Designing an antibody against a Nonomuraea winged helix-turn-helix protein

The surface this antibody covers spans helices, a short strand and neighbouring loops of a winged helix-turn-helix domain-containing protein from Nonomuraea. It mixes aromatic and charged side chains with exposed backbone.

Target sequence: MTQFEFKDNEYRWVQVYELLKQRIADGVYRPDMPLPSERQLEQELGVAQKTIRKAFHRLRAEGFVYTKPHLGTFVTDHSRDVADTQGP

Starting antibody Fv: VH: EVQLVESGGGLVQPGGSLRLSCAASGFTFRDYMMSWVRQAPGKGPEWVANINHADGLKHYVDSVKGRFTISRDNAKNSLYLQMNSLRAEDTAVYYCARDKPFSLVLEYWGQGTLVTVSS VL: DIQMTQSPSSLSASVGDRVTVTCRASEFVLKFLNWYQQKPGKAPKVLIYAASKLASGVPSRFSGSGSGTDFTLTISSLQPEDFATYYCQQIDEFPLTFGQGTKLEIK

The two are predicted to dock like this:
């Protein structure tokens, strides 16, 4: 397994955001299943919880994930999207 | 084809209220993030608010927080902006916009509805 | 809030010219930057997103470049339909602020 390493010339929250987007695209996190918690990702990636939280907030704002109270954060089910058929 | 039609604009006195509506068609409304953007006469656009499709997360520009409420009704394919405590600086054309999927890019825009706040 | 400053505020050019307009952010916005075109009486239309990605249906004469705080929109060979006002918008953090615009006029 390749260990993730932060680049020093890029904001850490952006790197976390891009990493999580890539994991979603690769199917590491499946639709409608919980993502690792903020604490689990903090431990895995070695960054502050606020860095993880900022990345999660951005993913949620862009619709990649959604949050259910007391259940966690989940990947949006892309099979229910028609985005690629509705562009300009 | 994608269509967004705003309505509910008009002339209102300071302190008044208006409710803007945006009727959407040509796409599966419930699957898209939606935004309101306003443009005062002779000025550039100002992003006002958005609401995502997944869990209803909302964001507002600070000048409208506590006064404006964005909402959506997926059964009616409609986006709303409730505007309370209106001020002269809220005078603008208000646009409804559909975001590009999985982004904060304002991909499709309606033609706008004019709100004038004046004594 | 992140302020977006466009320059020039207006310019005149001829059909066939190469045109460059700039946008500067008051804070680093990385590549989270969009460009829009607006013609009189119409809503804005997205041209470029993620600083350099061309939106669907936009002619290839439009291009975007830059990262961080300094961004440019380039039209490689100006066409009559390109006379409009151009706006940048940062989407790095809320509120998602626009620049004040650059008006491109025919010479």
């Amino acid at each position: 397994m390749t260990q993730f390493e932060f680049k020093d010339n890029e904001y850490r929250w952006v790197q976390v955001y891009e990493l999580l987007k890539q994991r979603i695209a690769d199917g590491v996190y499946r639709p409608d299943m919980p993502l690792p918690s903020e604490r689990q990702l903090e431990q895995e990636l070695g960054v502050a919880q606020k860095t993880i939280r900022k990345a999660f907030h951005r993913l949620r704002a862009e619709g990649f994930v959604y949050t259910k109270p007391h259940l966690g954060t989940f990947v949006t089910d892309h099979s229910r999207d028609v985005a690629d058929t509705q562009g300009p | 084809e994608v269509q967004l039609v705003e309505s509910g604009g008009g002339l209102v006195q300071p302190g008044g209220s208006l409710r803007l509506s945006c009727a959407a068609s040509g796409f599966t409304f419930r699957d898209y993030m939606m935004s309101w953007v306003r443009q005062a006469p002779g000025k550039g656009p100002e992003w006002v608010a958005n609401i995502n499709h997944a869990d209803g997360l909302k964001h507002y520009v600070d000048s409208v927080k506590g006064r404006f409420t964005i909402s959506r009704d997926n059964a009616k394919n409609s986006l709303y902006l409730q505007m309370n405590s209106l001020r002269a600086e809220d005078t603008a054309v208000y646009y409804c916009a559909r975001d590009k999927p999985f982004s904060l890019v304002l991909e499709y825009w309606g033609q706008g509805t004019l709100v004038t706040v004046s004594s | 809030d992140i302020q977006m400053t466009q320059s020039p505020s207006s310019l005149s050019a001829s059909v066939g010219d190469r045109v460059t307009v700039t946008c500067r952010a008051s804070e680093f916005v990385l590549k989270f930057l969009n460009w829009y075109q607006q013609k009189p009486g119409k809503a804005p239309k997205v041209l470029i997103y993620a600083a350099s990605k061309l939106a669907s249906g936009v002619p290839s004469r439009f291009s975007g470049s830059g990262s961080g705080t300094d961004f440019t929109l380039t039209i490689s060979s100006l066409q009559p339909e390109d006379f409009a006002t151009y706006y940048c918008q940062q989407i790095d953090e809320f509120p998602l602020t626009f620049g004040q615009g650059t008006k491109l006029e025919i010479k």

All structures and binding effects described here are computed, and none has been measured. Numbering runs sequentially along each chain, without an antibody numbering scheme. Binder residues are marked heavy or light, and unmarked residues belong to the target. Each design is built on and compared with the current lead, initially the starting antibody.

1. Is predicted binding preserved, improved, or reduced following heavy M33N? Greatly improved. The CDR-H1 methionine rests against E62, whereas asparagine hydrogen-bonds to that residue's backbone. Heavy H53 and heavy A54 settle against G63, the latter leaving Y66, while heavy L57 reaches A61 and heavy D31 no longer sits near the like-charged D81. A short polar side chain seems to suit this exposed backbone. This design becomes the current lead.

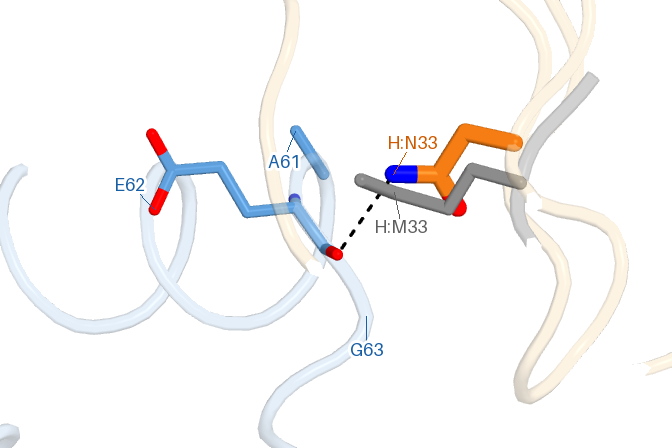
Heavy M33N beside A61, E62 and G63, with the old side chain gray, the new one orange and target residues blue. Each close-up shows one of several predicted models, with close polar atoms joined by dashes; a bond that most other predictions lack is treated as absent in the text.

2. Is my colleague right that heavy A54E with heavy L57Q weakens binding? Yes, predicted binding is far weaker. In the current lead, the alanine lies against G63 and the leucine against R60 and A61. The variant cannot be placed reliably, so its contacts are unknown. Glutamate may crowd the backbone, or glutamine may replace useful nonpolar contact. Neither mutation is kept.

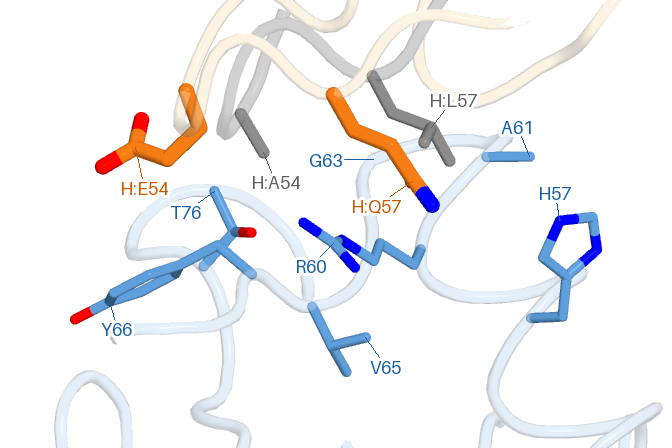
Heavy A54E and heavy L57Q with target H57, R60, A61, G63 and Y66.

3. Does heavy S103E with light Y49A leave binding unchanged? No, predicted binding goes down. Heavy 103 only grazes E62 either way, and light 49, in the framework, has no lasting target contact. The antibody nevertheless shifts, losing the heavy N33 hydrogen bond and the CDR-H2 contacts with G63, although heavy F102 gains a backbone bond to E62. An added acid near E62 might prompt the shift. The current lead stays.

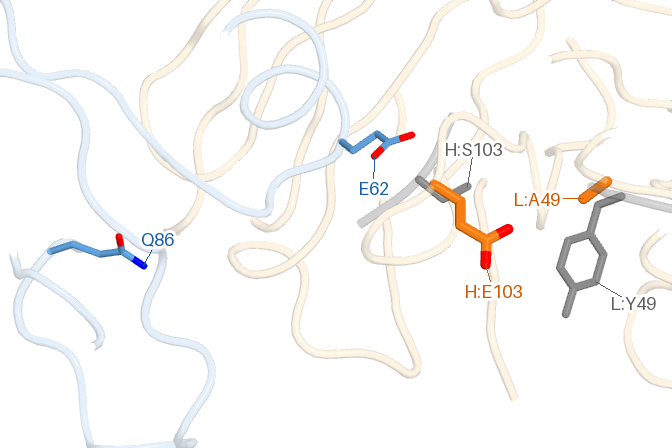
Heavy S103E and light Y49A with target E62 and Q86.

4. What would you expect from heavy P101R with light L30S? Expect stronger binding, probably. The proline only brushes V82 and Q86, but arginine hydrogen-bonds to H78, forms a salt bridge with D81 and lies against V82. At light 30, serine trades leucine's contact with Y11 and V14 for a hydrogen bond to E10. Either mutation could supply the gain, and both enter the current lead.

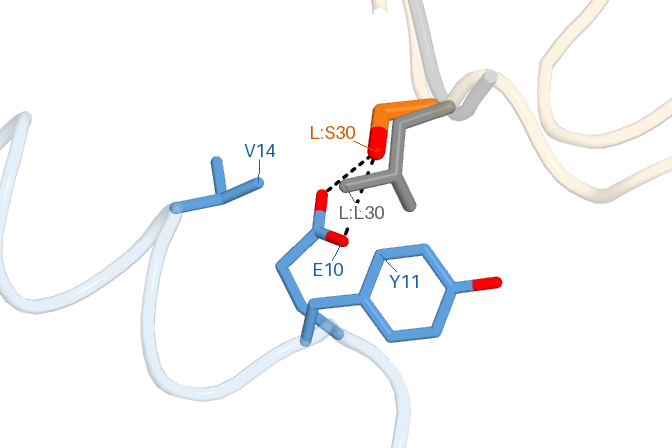
Light L30S with target E10, Y11 and V14.

5. Is predicted binding preserved, improved, or reduced following light S30Y and light F94L? Sharply reduced. Tyrosine leans on E10 and V14 without serine's hydrogen bond. Leucine gives up phenylalanine's contact with A61 and scarcely reaches H57. Heavy L57 also leaves A61, so poorer coverage of that small nonpolar residue may contribute. Both mutations are dropped.

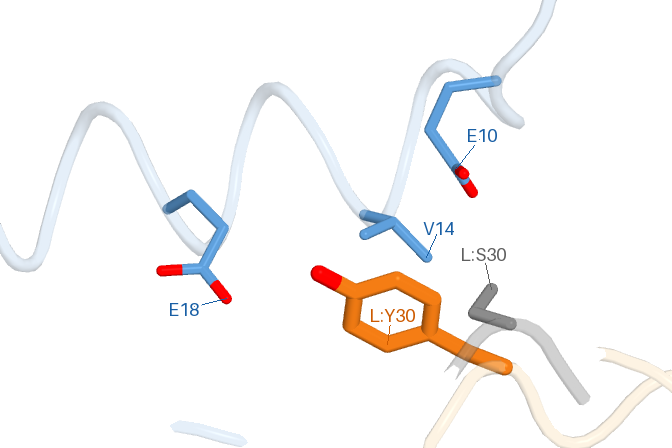
Light S30Y with target E10, V14 and E18.

6. Is it true, as my colleague thinks, that heavy R101S with heavy S103K binds more poorly? No, predicted binding is comparable. Serine loses all of arginine's contacts. Lysine, though near the like-charged K21, hydrogen-bonds to the backbone of G87 and P88, and light K53 gains a salt bridge with D84. The gains may offset the losses. The current lead is retained.

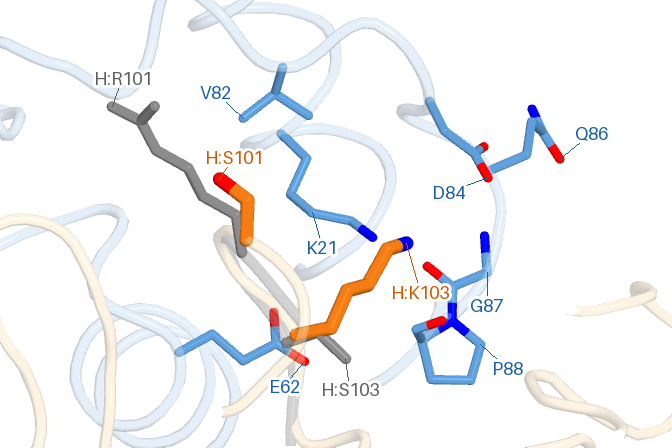
Heavy R101S and heavy S103K with target K21, V82, D84, G87 and P88.

7. Does heavy D55E with heavy S103Y leave binding unchanged? No, predicted binding falls steeply. Glutamate keeps aspartate's salt bridge to R60 and hydrogen bond to the T67 backbone, but loses its close fit against R60 and Y66. Tyrosine adds hydrogen bonds to D84 and the Q86 backbone. The longer acid may fit poorly, though the tyrosine could share the blame. Neither is kept.

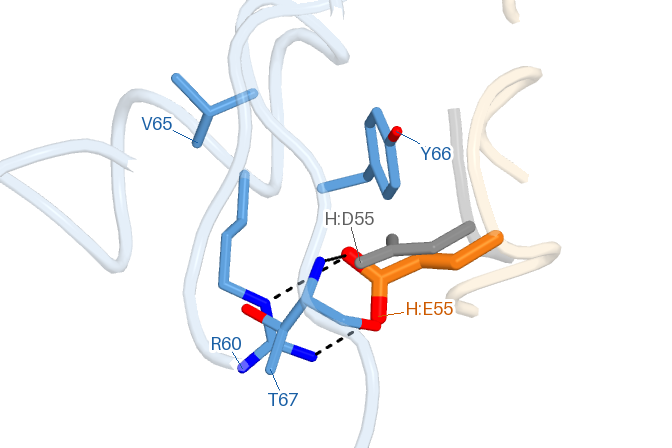
Heavy D55E with target R60, V65, Y66 and T67.

8. What would you expect from heavy F102L with light Y49W? Expect roughly unchanged binding. Leucine still covers G63, F64 and H78, missing only V82 among phenylalanine's partners. Tryptophan makes no lasting contact where tyrosine grazes Q86. A smaller hydrophobic side chain apparently does most of the job at heavy 102. The current lead stays.

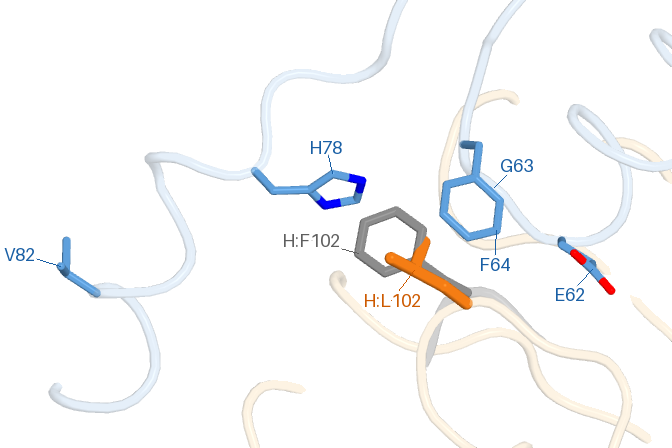
Heavy F102L with target G63, F64, H78 and V82.

9. Is predicted binding preserved, improved, or reduced following heavy N33K and light D92E? Reduced. Lysine retains the hydrogen bond to the E62 backbone, while glutamate keeps its own backbone bond to R58 and adds contact with W13. However, CDR-H2 loses contacts with G63 and A61 that arrived with asparagine. Like methionine, the long lysine may hold that loop away. Both mutations are dropped.

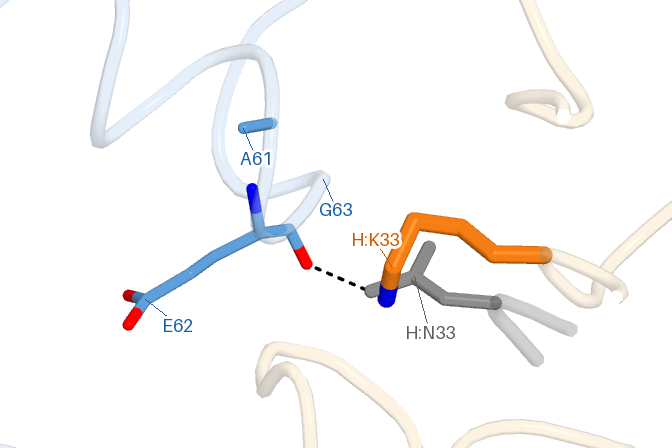
Heavy N33K with target A61, E62 and G63.

10. My colleague suspects that light N34K with light A50F binds more poorly; would you agree? Yes, it is predicted to bind far more poorly. Neither original residue holds the target steadily, and the variant has no dependable modelled placement, so contacts do not explain the loss. The larger side chains might disturb the antibody's own loops. Neither is kept.

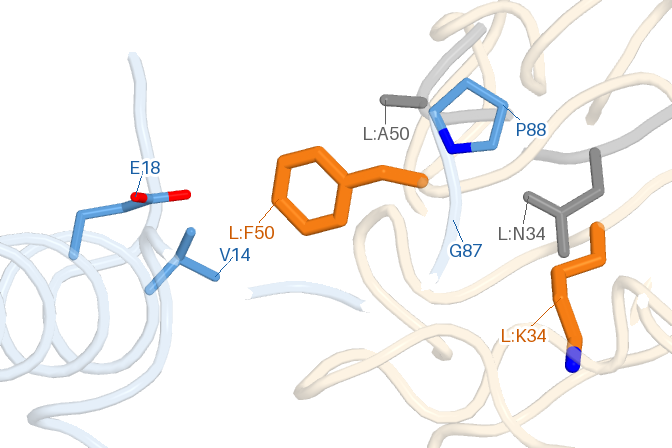
Light N34K and light A50F with target V14, E18, G87 and P88.

11. Does light V29I leave predicted binding unchanged? Yes, essentially. Neither valine nor isoleucine makes lasting contact with the target from this CDR-L1 position, and the extra carbon appears tolerated. The current lead keeps valine.

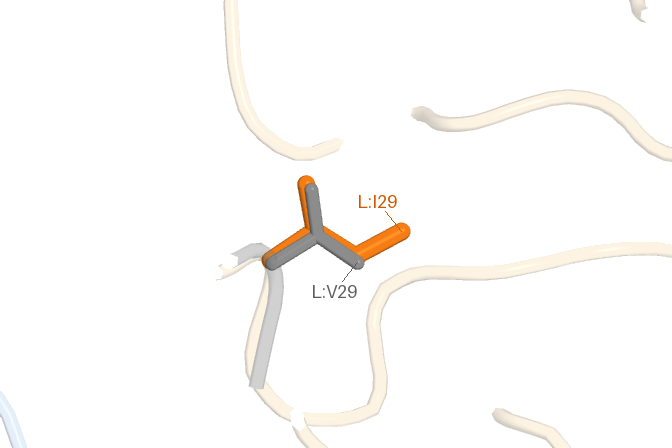
Light V29I, with no target residue near enough to show.

12. What would you expect from heavy D55E with light S30D? Expect much weaker binding, most likely. At light 30, a hydrogen bond to E10 gives way to two neighbouring negative charges, which probably repel. The glutamate again keeps its bonds to R60 and T67, and again heavy L57 loses A61. Both mutations are suspect, and neither is kept.

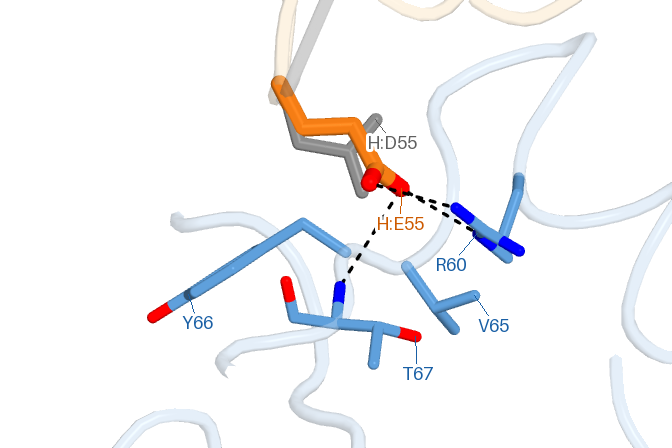
Heavy D55E with target R60, V65, Y66 and T67.

13. Is predicted binding preserved, improved, or reduced following heavy L57F and heavy V105E? Preserved. Phenylalanine covers H57, R60 and A61 just as leucine does, suggesting that this patch accepts either hydrophobic shape. Heavy 105, in CDR-H3, has no lasting target contact before or after. The current lead stays.

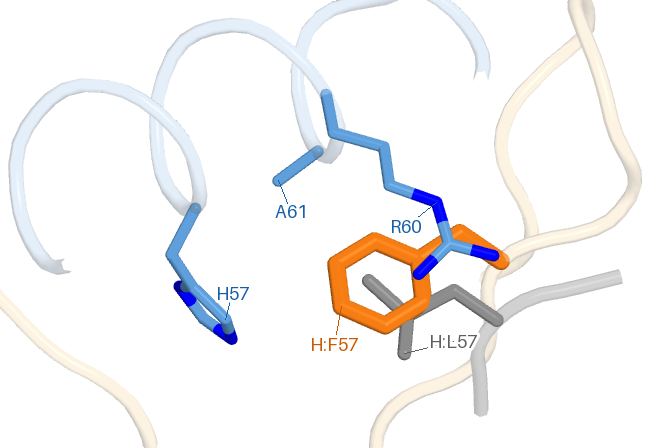
Heavy L57F with target H57, R60 and A61.

14. Is my colleague right that heavy L106E weakens binding? No, predicted binding is comparable. This CDR-H3 position does not engage the target with either side chain, which may be why the added charge matters little. Leucine is retained.

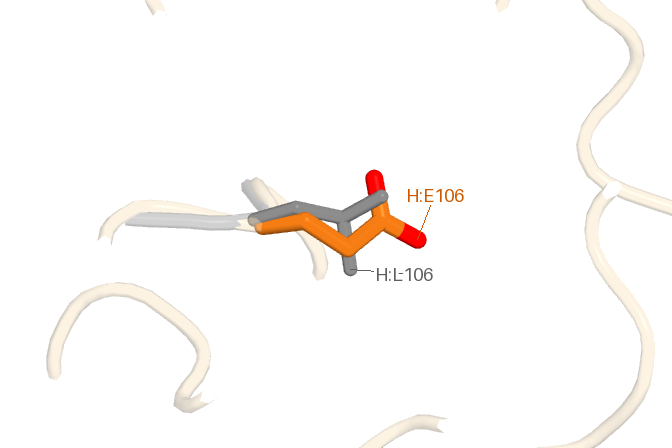
Heavy L106E, with no target residue near enough to show.

15. Does heavy D55V with light Y49F leave predicted binding unchanged? Yes, roughly. Valine touches Y66 but forfeits the bonds to R60 and T67, and light 49 loses its faint contact with Q86. The antibody shifts, with heavy H53 reaching H78 and the E62 backbone and heavy A54 meeting T76. These contacts may compensate for the lost salt bridge. Neither mutation is carried forward.

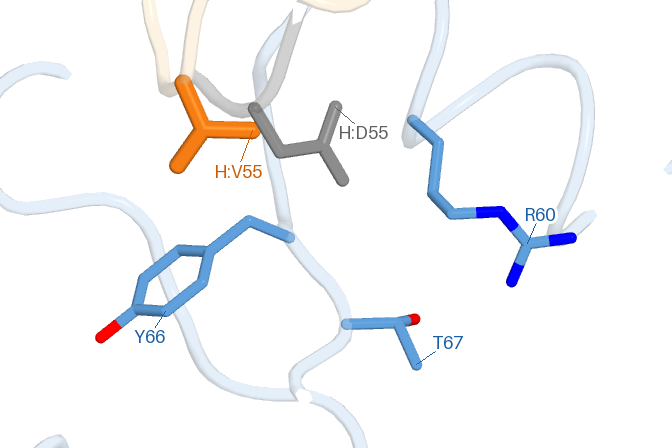
Heavy D55V with target R60, Y66 and T67.

16. What would you expect from light D92N with light E93D? Expect stronger binding, probably. In CDR-L3, light 92 holds R58 through its backbone, so that bond survives. At light 93, glutamate hardly reaches K54, but aspartate forms a salt bridge with it. Light F28 also gains a backbone hydrogen bond to Y11. Better placement of negative charge is a plausible cause, though neither mutation is tested alone. Both enter the current lead.

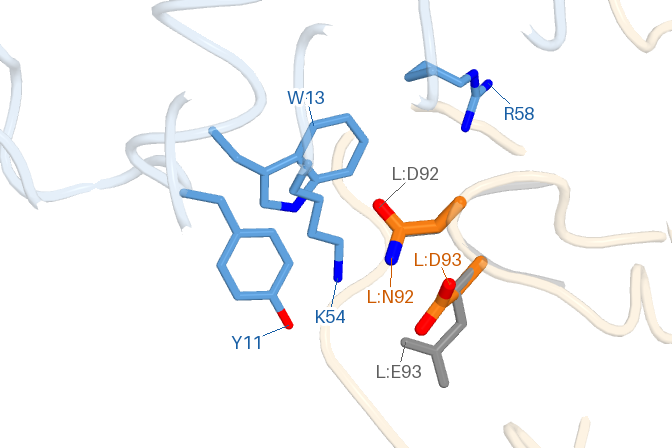
Light D92N and light E93D with target Y11, W13, K54 and R58.

17. Is predicted binding preserved, improved, or reduced following heavy N33F and heavy L57I? Greatly reduced. Phenylalanine cannot make asparagine's side-chain hydrogen bond to the E62 backbone, and isoleucine may fit differently over H57, R60 and A61. The variant has no reliable placement against which to check either idea. The current lead stays.

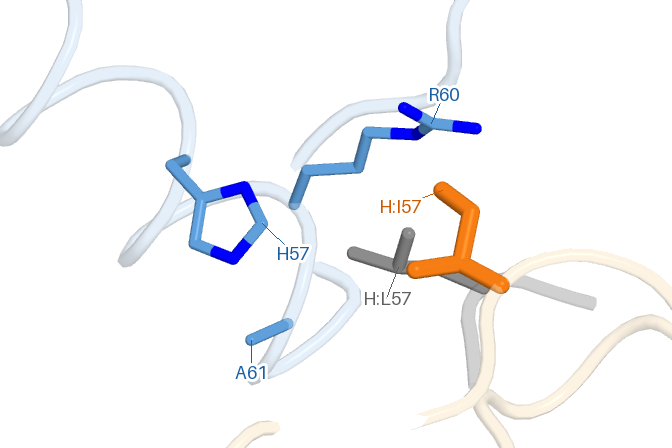
Heavy L57I, overlaid on the earlier design's pose, with target H57, R60 and A61.

The best design overall is design 16, carrying heavy M33N and P101R with light L30S, D92N and E93D. It has a confidently modelled interface and is predicted to bind far better than the starting antibody.

Final sequence: VH: EVQLVESGGGLVQPGGSLRLSCAASGFTFRDYNMSWVRQAPGKGPEWVANINHADGLKHYVDSVKGRFTISRDNAKNSLYLQMNSLRAEDTAVYYCARDKRFSLVLEYWGQGTLVTVSS VL: DIQMTQSPSSLSASVGDRVTVTCRASEFVSKFLNWYQQKPGKAPKVLIYAASKLASGVPSRFSGSGSGTDFTLTISSLQPEDFATYYCQQINDFPLTFGQGTKLEIK

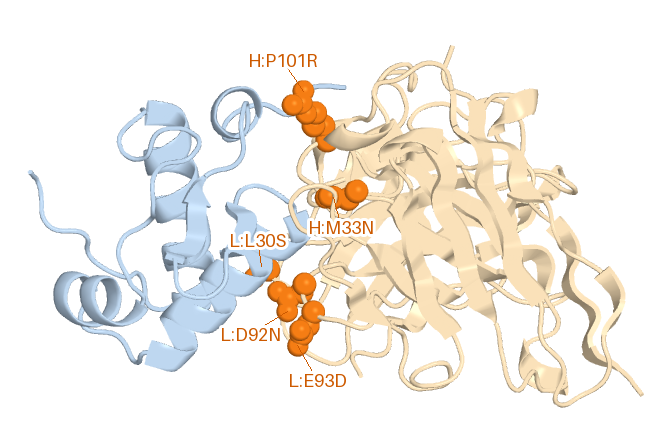
The final complex, with the target pale blue, the binder pale orange and side chains that differ from the start as orange spheres.

The predictions favor a binder that fits closely along the target from K54 to T67. Heavy 33 gives the clearest lesson, since asparagine there, bonded to the E62 backbone, is the only gain traced to a single mutation. Around it, they favor a small residue at heavy 54 against G63, and hydrophobic side chains at heavy 57 over H57, R60 and A61 and at heavy 102 over F64 and H78. Leucine or phenylalanine serves at either hydrophobic site. Aspartate at heavy 55 pairs with R60, though a design with valine fares similarly. Arginine at heavy 101 appears replaceable, and its contacts are not among those of the final interface.

On the light chain, the favored design places serine at light 30 beside E10, aspartate at light 93 beside K54, and the backbone of light 91 and 92 against R58. Phenylalanines at light 28, 32 and 94 cover Y11, the patch around W13 and Y17, and A61, respectively.

The predictions disfavor long or bulky residues at heavy 33, glutamate at heavy 54 or 55, tyrosine or aspartate at light 30, and added bulk at light 34 and 50. Most of these warnings come from paired mutations, so the share of each position remains uncertain.